Tuning a minibinder against a gamma-crystallin M2-like protein

An arginine on a target loop, just past a tyrosine-bearing strand, is the most distinctive residue of this site, offering a positive charge, hydrogen-bond donors and a flat surface to lie against. The target is a gamma-crystallin M2-like protein from Euteleostomi, and the design is an 89-residue minibinder.

Target sequence: MGKIIFYEGKNFSGHHFECSNDCADLMCHFSHCNSIRVESGCFMIYENSNYTGNQYYLRRGEYPDFHHWMGVSDSVSSCRLIPKVSYCF

Starting binder: MKLKKKDLKIVREGLPPNVIQMESDGKTFIILQKVNGGVYLRLEVNGKVILPKKYIAKEKEFEKLKKMSKDELIEIFRKAGVEIEDDEQ

The two are predicted to dock like this:
């Protein structure tokens, strides 16, 4: 299991939502994602639901705005835990 | 901060197909990622992005980058502004 926390505001502010594995639809939990913490595991995050659209690889760490994950917008609508976890912890 | 060439290792396992990663001492990571619009580099140290998003190449060049040697990749990283010292004595 991993641990990723999505924040609506930049710099880990505002409403947040936590996932421990794959999530095909994050839009039911938040409309905008402007910062992320990955506390364990590595994740792929996706601009659209169902693991589609632009995708960004996140290692364990802090991403205080979407530029830090190489993104172009605050759209994050699905995520997938990467199975090979040994180097992610 | 300056990295030493001898300390850098290419990570070969557990990466998504759109990612190239080098690491040093388990704390420093150089990430190349193919996204829509190009291939971009970021530098992470201790879970923090130090050098966010730097354009490296066109999207179609990514497969060539995956086949490059350590020395070839290091030259690309140096051109992108990552300080990497040659091995000495």
């Amino acid at each position: 299991m991993g641990k990723i926390i999505f924040y609506e505001g930049k710099n880990f502010s505002g409403h947040h939502f936590e996932c421990s594995n794959d999530c095909a639809d994050l839009m039911c939990h938040f409309s905008h994602c402007n910062s992320i913490r990955v506390e364990s595991g590595c994740f792929m995050i996706y601009e659209n639901s169902n693991y589609t659209g632009n995708q960004y690889y996140l290692r364990r760490g802090e991403y205080p705005d979407f530029h830090h994950w190489m993104g172009v917008s605050d759209s994050v609508s699905s995520c997938r835990l990467i199975p090979k976890v040994s180097y992610c912890f | 901060m300056k990295l030493k060439k001898k300390d850098l290792k290419i990570v070969r396992e557990g990466l998504p197909p759109n990612v190239i990663q080098m690491e040093s001492d388990g704390k420093t990571f150089i990430i190349l990622q193919k996204v829509n619009g190009g291939v971009y580099l970021r530098l992470e140290v201790n879970g923090k992005v130090i050098l966010p998003k730097k354009y490296i190449a066109k999207e179609k060049e990514f497969e060539k980058l995956k086949k490059m040697s350590k020395d070839e990749l290091i030259e690309i990283f140096r051109k992108a502004g990552v300080e990497i010292e040659d091995d000495e004595q």

Nothing here is measured: every structure and every outcome is a computed prediction. Each round makes one mutation in the parent sequence, meaning the best design so far, and is judged against that parent.

1. Q: What does G47H, in a binder loop, do? A: Computed binding stays about the same. His47 keeps the backbone hydrogen bond that Gly47 makes with target Glu62, while also touching target Arg60 and bonding to its backbone. The extra contacts bring no clear benefit, so the parent sequence keeps glycine.

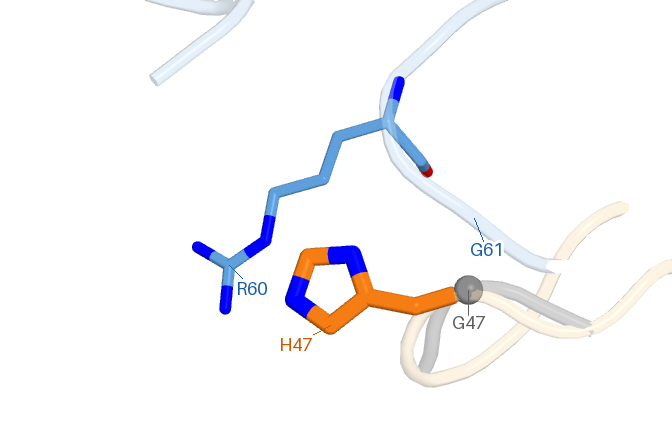
G47H beside target Arg60 and Gly61, with the old residue in gray, the new side chain in orange and target residues in blue. The close-ups each come from a single predicted structure, whose polar contacts are dashed; the text follows the consensus of the predictions, so the two can differ.

2. Q: How does F29S, on the binder's second strand, fare? A: It is predicted to weaken binding. Phe29 lies against target Arg59, and serine still reaches that residue and adds a hydrogen bond. Binder Ile31 shifts from target Tyr57 to Arg59. A small hydroxyl is probably a poor substitute for an aromatic face next to arginine.

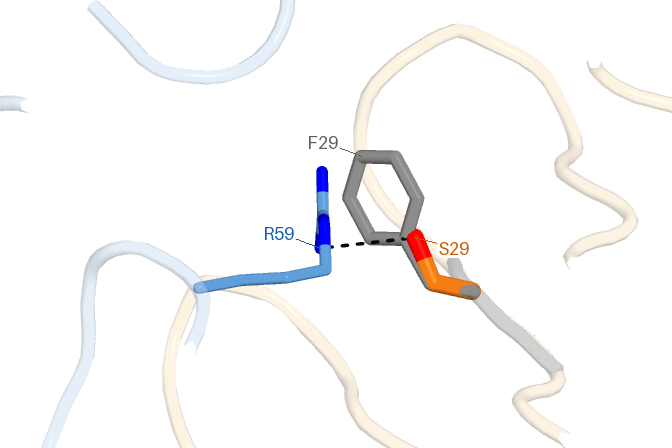
F29S shown with target Arg59.

3. Q: What follows when Y40F removes a hydroxyl from the binder's third strand? A: Predicted binding is essentially unchanged. Either ring rests on target Met70, which suggests that the hydroxyl contributes little. Binder Asn36 picks up a hydrogen bond to target Asn54, but the mutation is not carried forward.

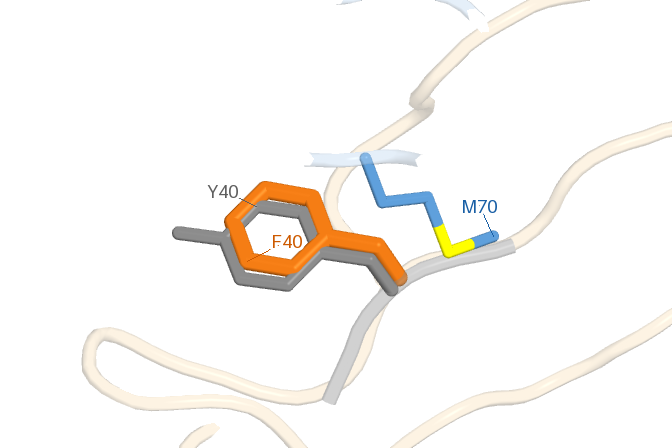
Y40F shown with target Met70.

4. Q: What if F29E puts an acid on the second strand? A: Computed binding goes down. Glu29 stays in contact with target Arg59 and forms a salt bridge that phenylalanine cannot, while binder Glu44 stops resting against that arginine. At this position, a complementary charge apparently does not repay the loss of the ring.

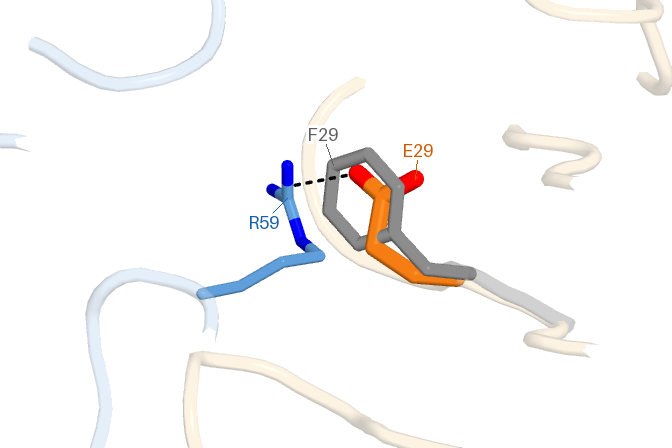
Close-up of F29E and target Arg59.

5. Q: How does the binder's first strand take Q21Y? A: The variant is a far poorer predicted binder. Gln21 only grazes target Tyr57 and Arg59, whereas tyrosine hydrogen-bonds to Arg59 and lies against both it and target Tyr87. These added contacts do not explain the large drop.

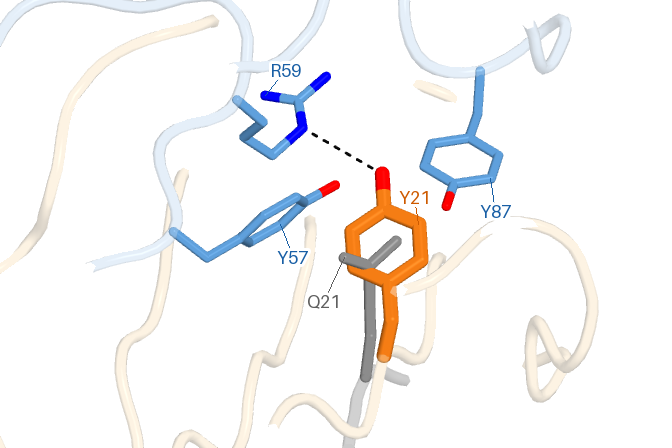
Q21Y among target Tyr57, Arg59 and Tyr87.

6. Q: What is the effect of R42I on the third strand? A: Computed binding goes down sharply. Binder Arg42 hydrogen-bonds to the backbone of target Tyr57 and leans on target Met70, but the shorter, nonpolar isoleucine makes no lasting contact. The backbone bond between binder Gly47 and target Glu62 also disappears, so Arg42 may help seat the wider interface.

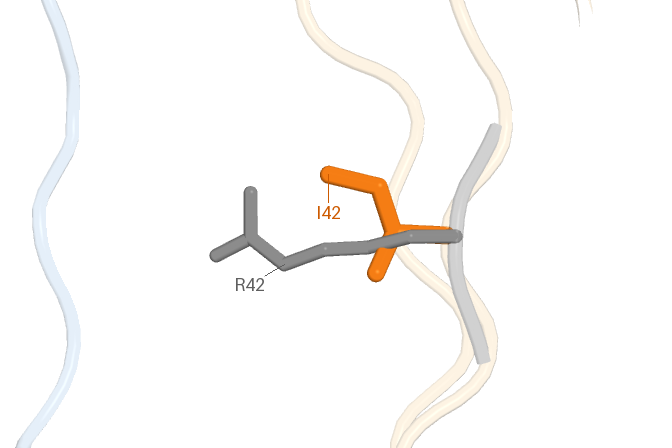
R42I, with the old binder laid onto the new pose and no target residue near enough to draw.

7. Q: What happens when Q21K places a positive charge on the first strand? A: It is predicted to weaken binding greatly. Glutamine sits at the fringe of target Tyr57 and Arg59; with lysine, the binder cannot be placed reliably, so its contacts are unknown. Repulsion from Arg59 is a plausible cause.

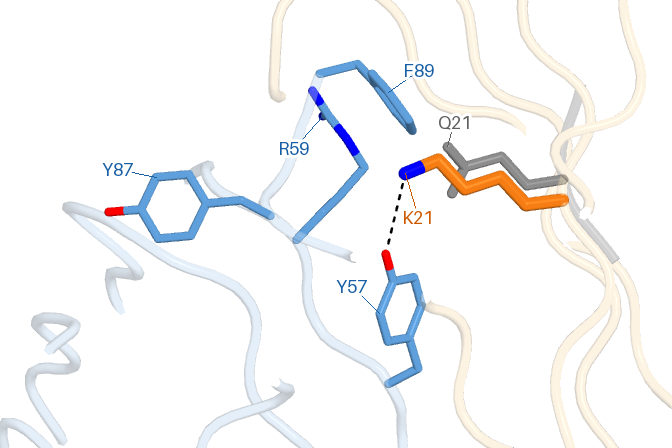
Q21K with target Tyr57, Arg59, Tyr87 and Phe89.

8. Q: Where does E44S, on the third strand, leave the design? A: It is inferior by the score. Binder Glu44 touches target Arg59 and forms a salt bridge with it, while serine has no consistent partner. Losing both reach and charge probably accounts for the decline.

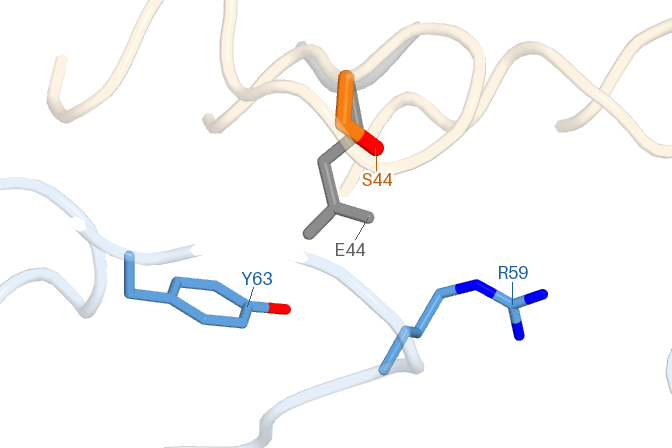
E44S near target Arg59 and Tyr63.

9. Q: What comes of Q33W on the second strand? A: The result is a much poorer predicted binder. Gln33 fits among target Tyr56, Tyr57 and Met70 and hydrogen-bonds to the Tyr57 backbone. The tryptophan variant yields no trustworthy arrangement of the complex, perhaps because the bulky ring cannot fit that space or reproduce the bond.

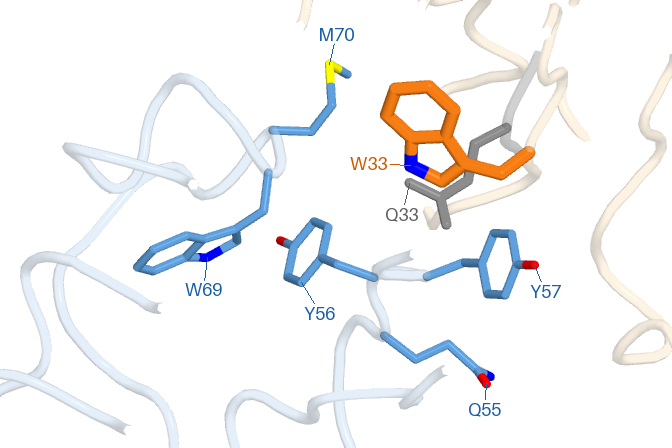
Q33W with target Gln55, Tyr56, Tyr57, Trp69 and Met70.

10. Q: What happens when Q21E places a negative charge on the first strand? A: Computed binding goes up, and this variant becomes the parent sequence. Where glutamine hardly engages, Glu21 hydrogen-bonds to target Tyr57 and forms a salt bridge with target Arg59. Binder Ile31 also meets Arg59, while binder Glu44 gives up its salt bridge there and touches target Tyr63. Because glutamate and glutamine are nearly the same size, charge is the likely source of the gain.

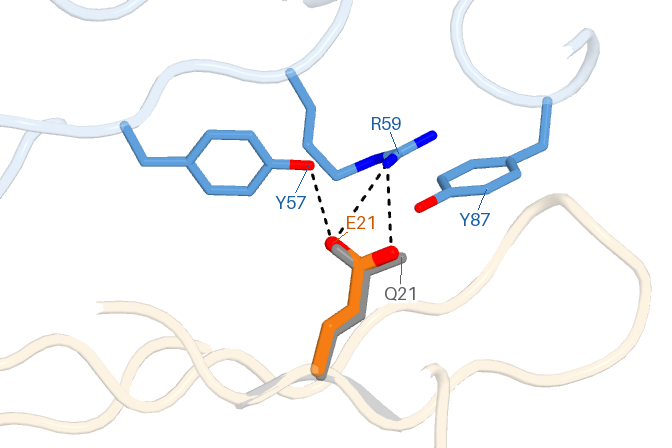
Q21E beside target Tyr57, Arg59 and Tyr87.

11. Q: How does F29I, on the second strand, compare with this new parent? A: It is far inferior by the score. Isoleucine touches target Arg59 as phenylalanine does, although binder Glu44 loses contact with target Tyr63. Hydrophobicity alone seems insufficient, possibly because a branched side chain offers arginine no flat face.

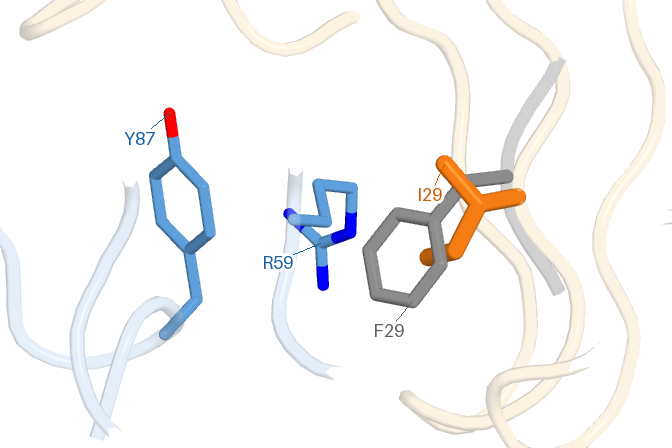
F29I with target Arg59 and Tyr87.

12. Q: What does one extra carbon, from V49I, do on the binder's fourth strand? A: Computed binding goes down steeply. Both side chains sit against target Tyr63 and His68, and the only contact lost is between binder Glu44 and Tyr63. Crowding is possible, but the contacts leave the size of the effect unexplained.

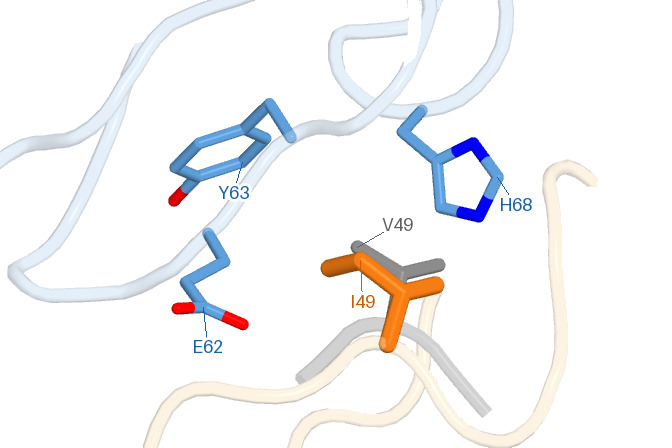
V49I among target Glu62, Tyr63 and His68.

13. Q: How does the second strand respond to F29M? A: This mutation is predicted to weaken binding severely. Methionine preserves the contact with target Arg59, but binder Ile31 leaves target Tyr57 and binder Glu44 leaves target Tyr63. A flexible chain may fail to supply the rigid aromatic surface that phenylalanine presents.

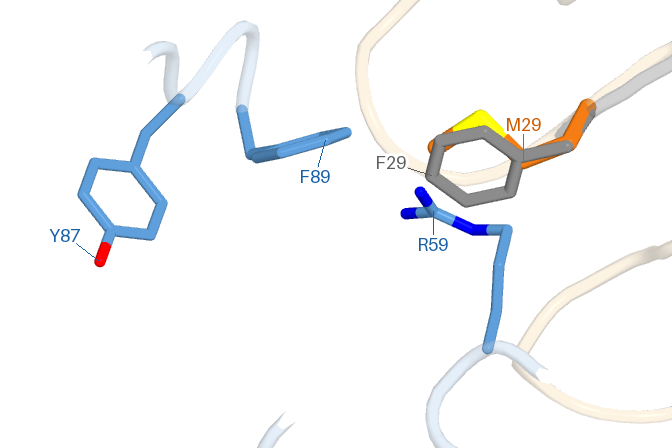
F29M with target Arg59, Tyr87 and Phe89.

14. Q: What if R42F brings a ring to the third strand? A: The design becomes a far poorer predicted binder. Phe42 still touches target Met70 but lacks arginine's hydrogen bond to the target Tyr57 backbone. Binder Val35 and Asn36 gain contacts with Met70 as Gln33 loses its own. Both replacements of Arg42 remove the backbone bond, suggesting that it matters more than contact with Met70.

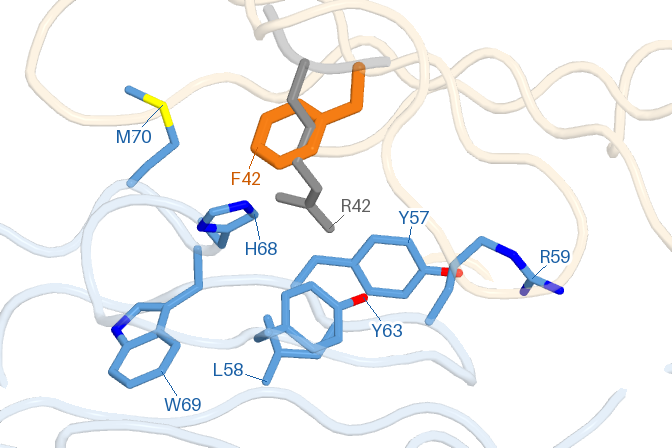
R42F with nearby target residues, including Tyr57, Arg59, Tyr63 and Met70.

15. Q: What does shortening the first-strand acid with E21D do? A: Predicted binding holds about level, and Glu21 stays in the parent sequence. Aspartate retains both the hydrogen bond to target Tyr57 and the salt bridge with target Arg59, though binder Pro16 and Gln33 no longer rest on Tyr57. Charge appears to count for more than exact length here.

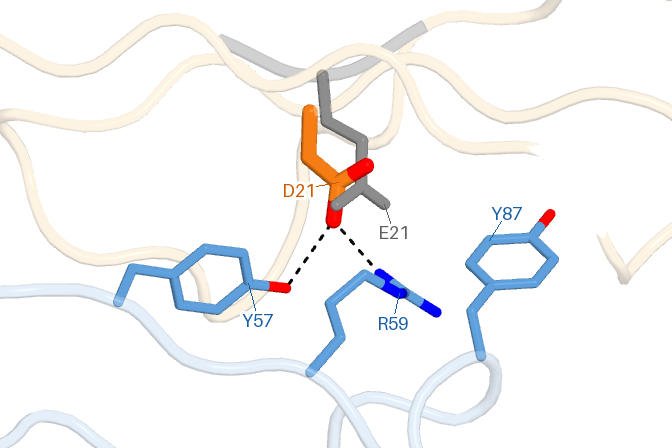
E21D beside target Tyr57, Arg59 and Tyr87.

16. Q: How does P52I, on the fourth strand, turn out? A: It is predicted to strengthen binding and joins the parent sequence. Pro52 has no stable target contact, whereas Ile52 lies against target His68. Binder Asn36 gains hydrogen bonds to target Tyr56 and the Met70 backbone, binder Glu44 returns to target Arg59, and binder Lys53 leaves Met70. The gain may reflect the new nonpolar contact, a backbone better suited to a strand, or both.

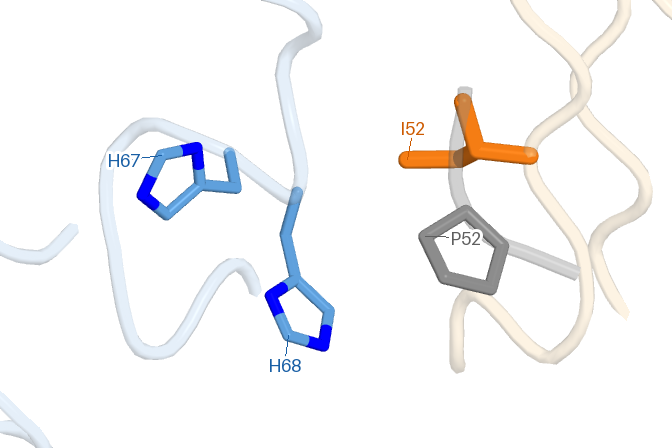
P52I near target His67 and His68.

17. Q: What results when F29Y adds a hydroxyl on the second strand? A: Computed binding barely moves, so Phe29 remains. Tyrosine keeps a ring against target Arg59 and adds a hydrogen bond to it. Alongside the other mutations at this position, that points to the ring as the useful feature, perhaps through a cation–π interaction.

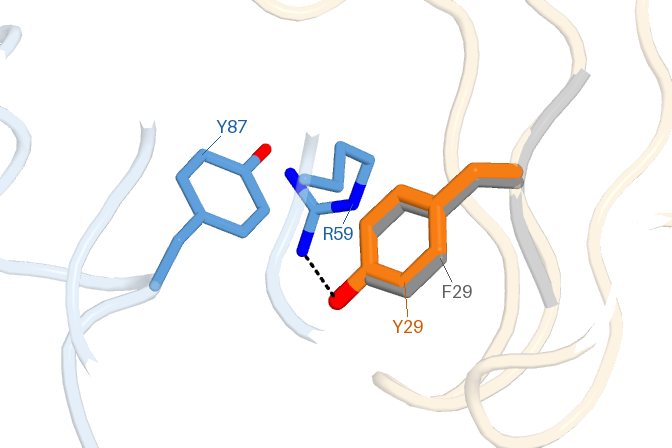
F29Y with target Arg59 and Tyr87.

The best design overall carries Q21E and P52I. It is a far better predicted binder than the starting sequence, and its interface is modelled with confidence.

Final binder: MKLKKKDLKIVREGLPPNVIEMESDGKTFIILQKVNGGVYLRLEVNGKVILIKKYIAKEKEFEKLKKMSKDELIEIFRKAGVEIEDDEQ

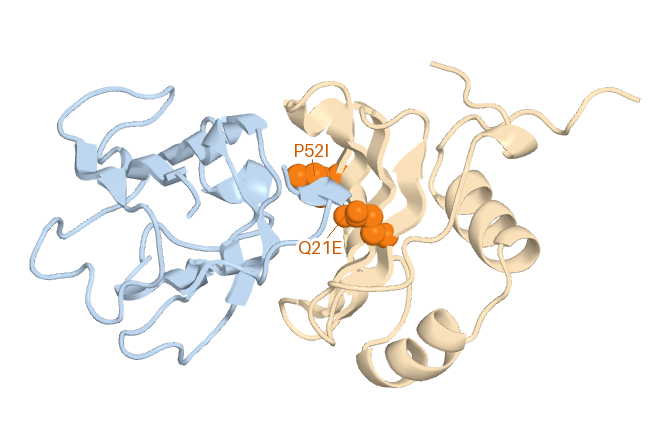
The final complex, with the target in pale blue, the binder in pale orange and the Q21E and P52I side chains as orange spheres.

What does this target want from a binder? Around target Arg59, the predictions favor an acid and an aromatic ring, each in its own place. Binder position 21 takes glutamate or aspartate, which also hydrogen-bonds to target Tyr57, and position 29 takes phenylalanine or tyrosine. Binder Glu44, which ends up touching target Arg59 and bonding to target Tyr63, is preferred to serine, although that comparison predates Q21E.

Along the target strand, the predictions favor keeping binder Gln33 and Arg42, whose polar side chains reach the Tyr57 backbone. Binder Pro16, Val19 and Ile31 supply nonpolar contacts with that tyrosine, though no round tests them. Target Met70 accepts either tyrosine or phenylalanine at binder position 40, and the patch around target Tyr63 and His68 is best served by binder Val49 and Ile52.

The predictions argue against lysine or tyrosine at binder position 21, nonaromatic residues at 29, tryptophan at 33, hydrophobic replacements at 42 and even the small enlargement to isoleucine at 49. An added hydrogen bond or salt bridge does not by itself raise computed binding; the side chain's shape and charge also have to suit its position.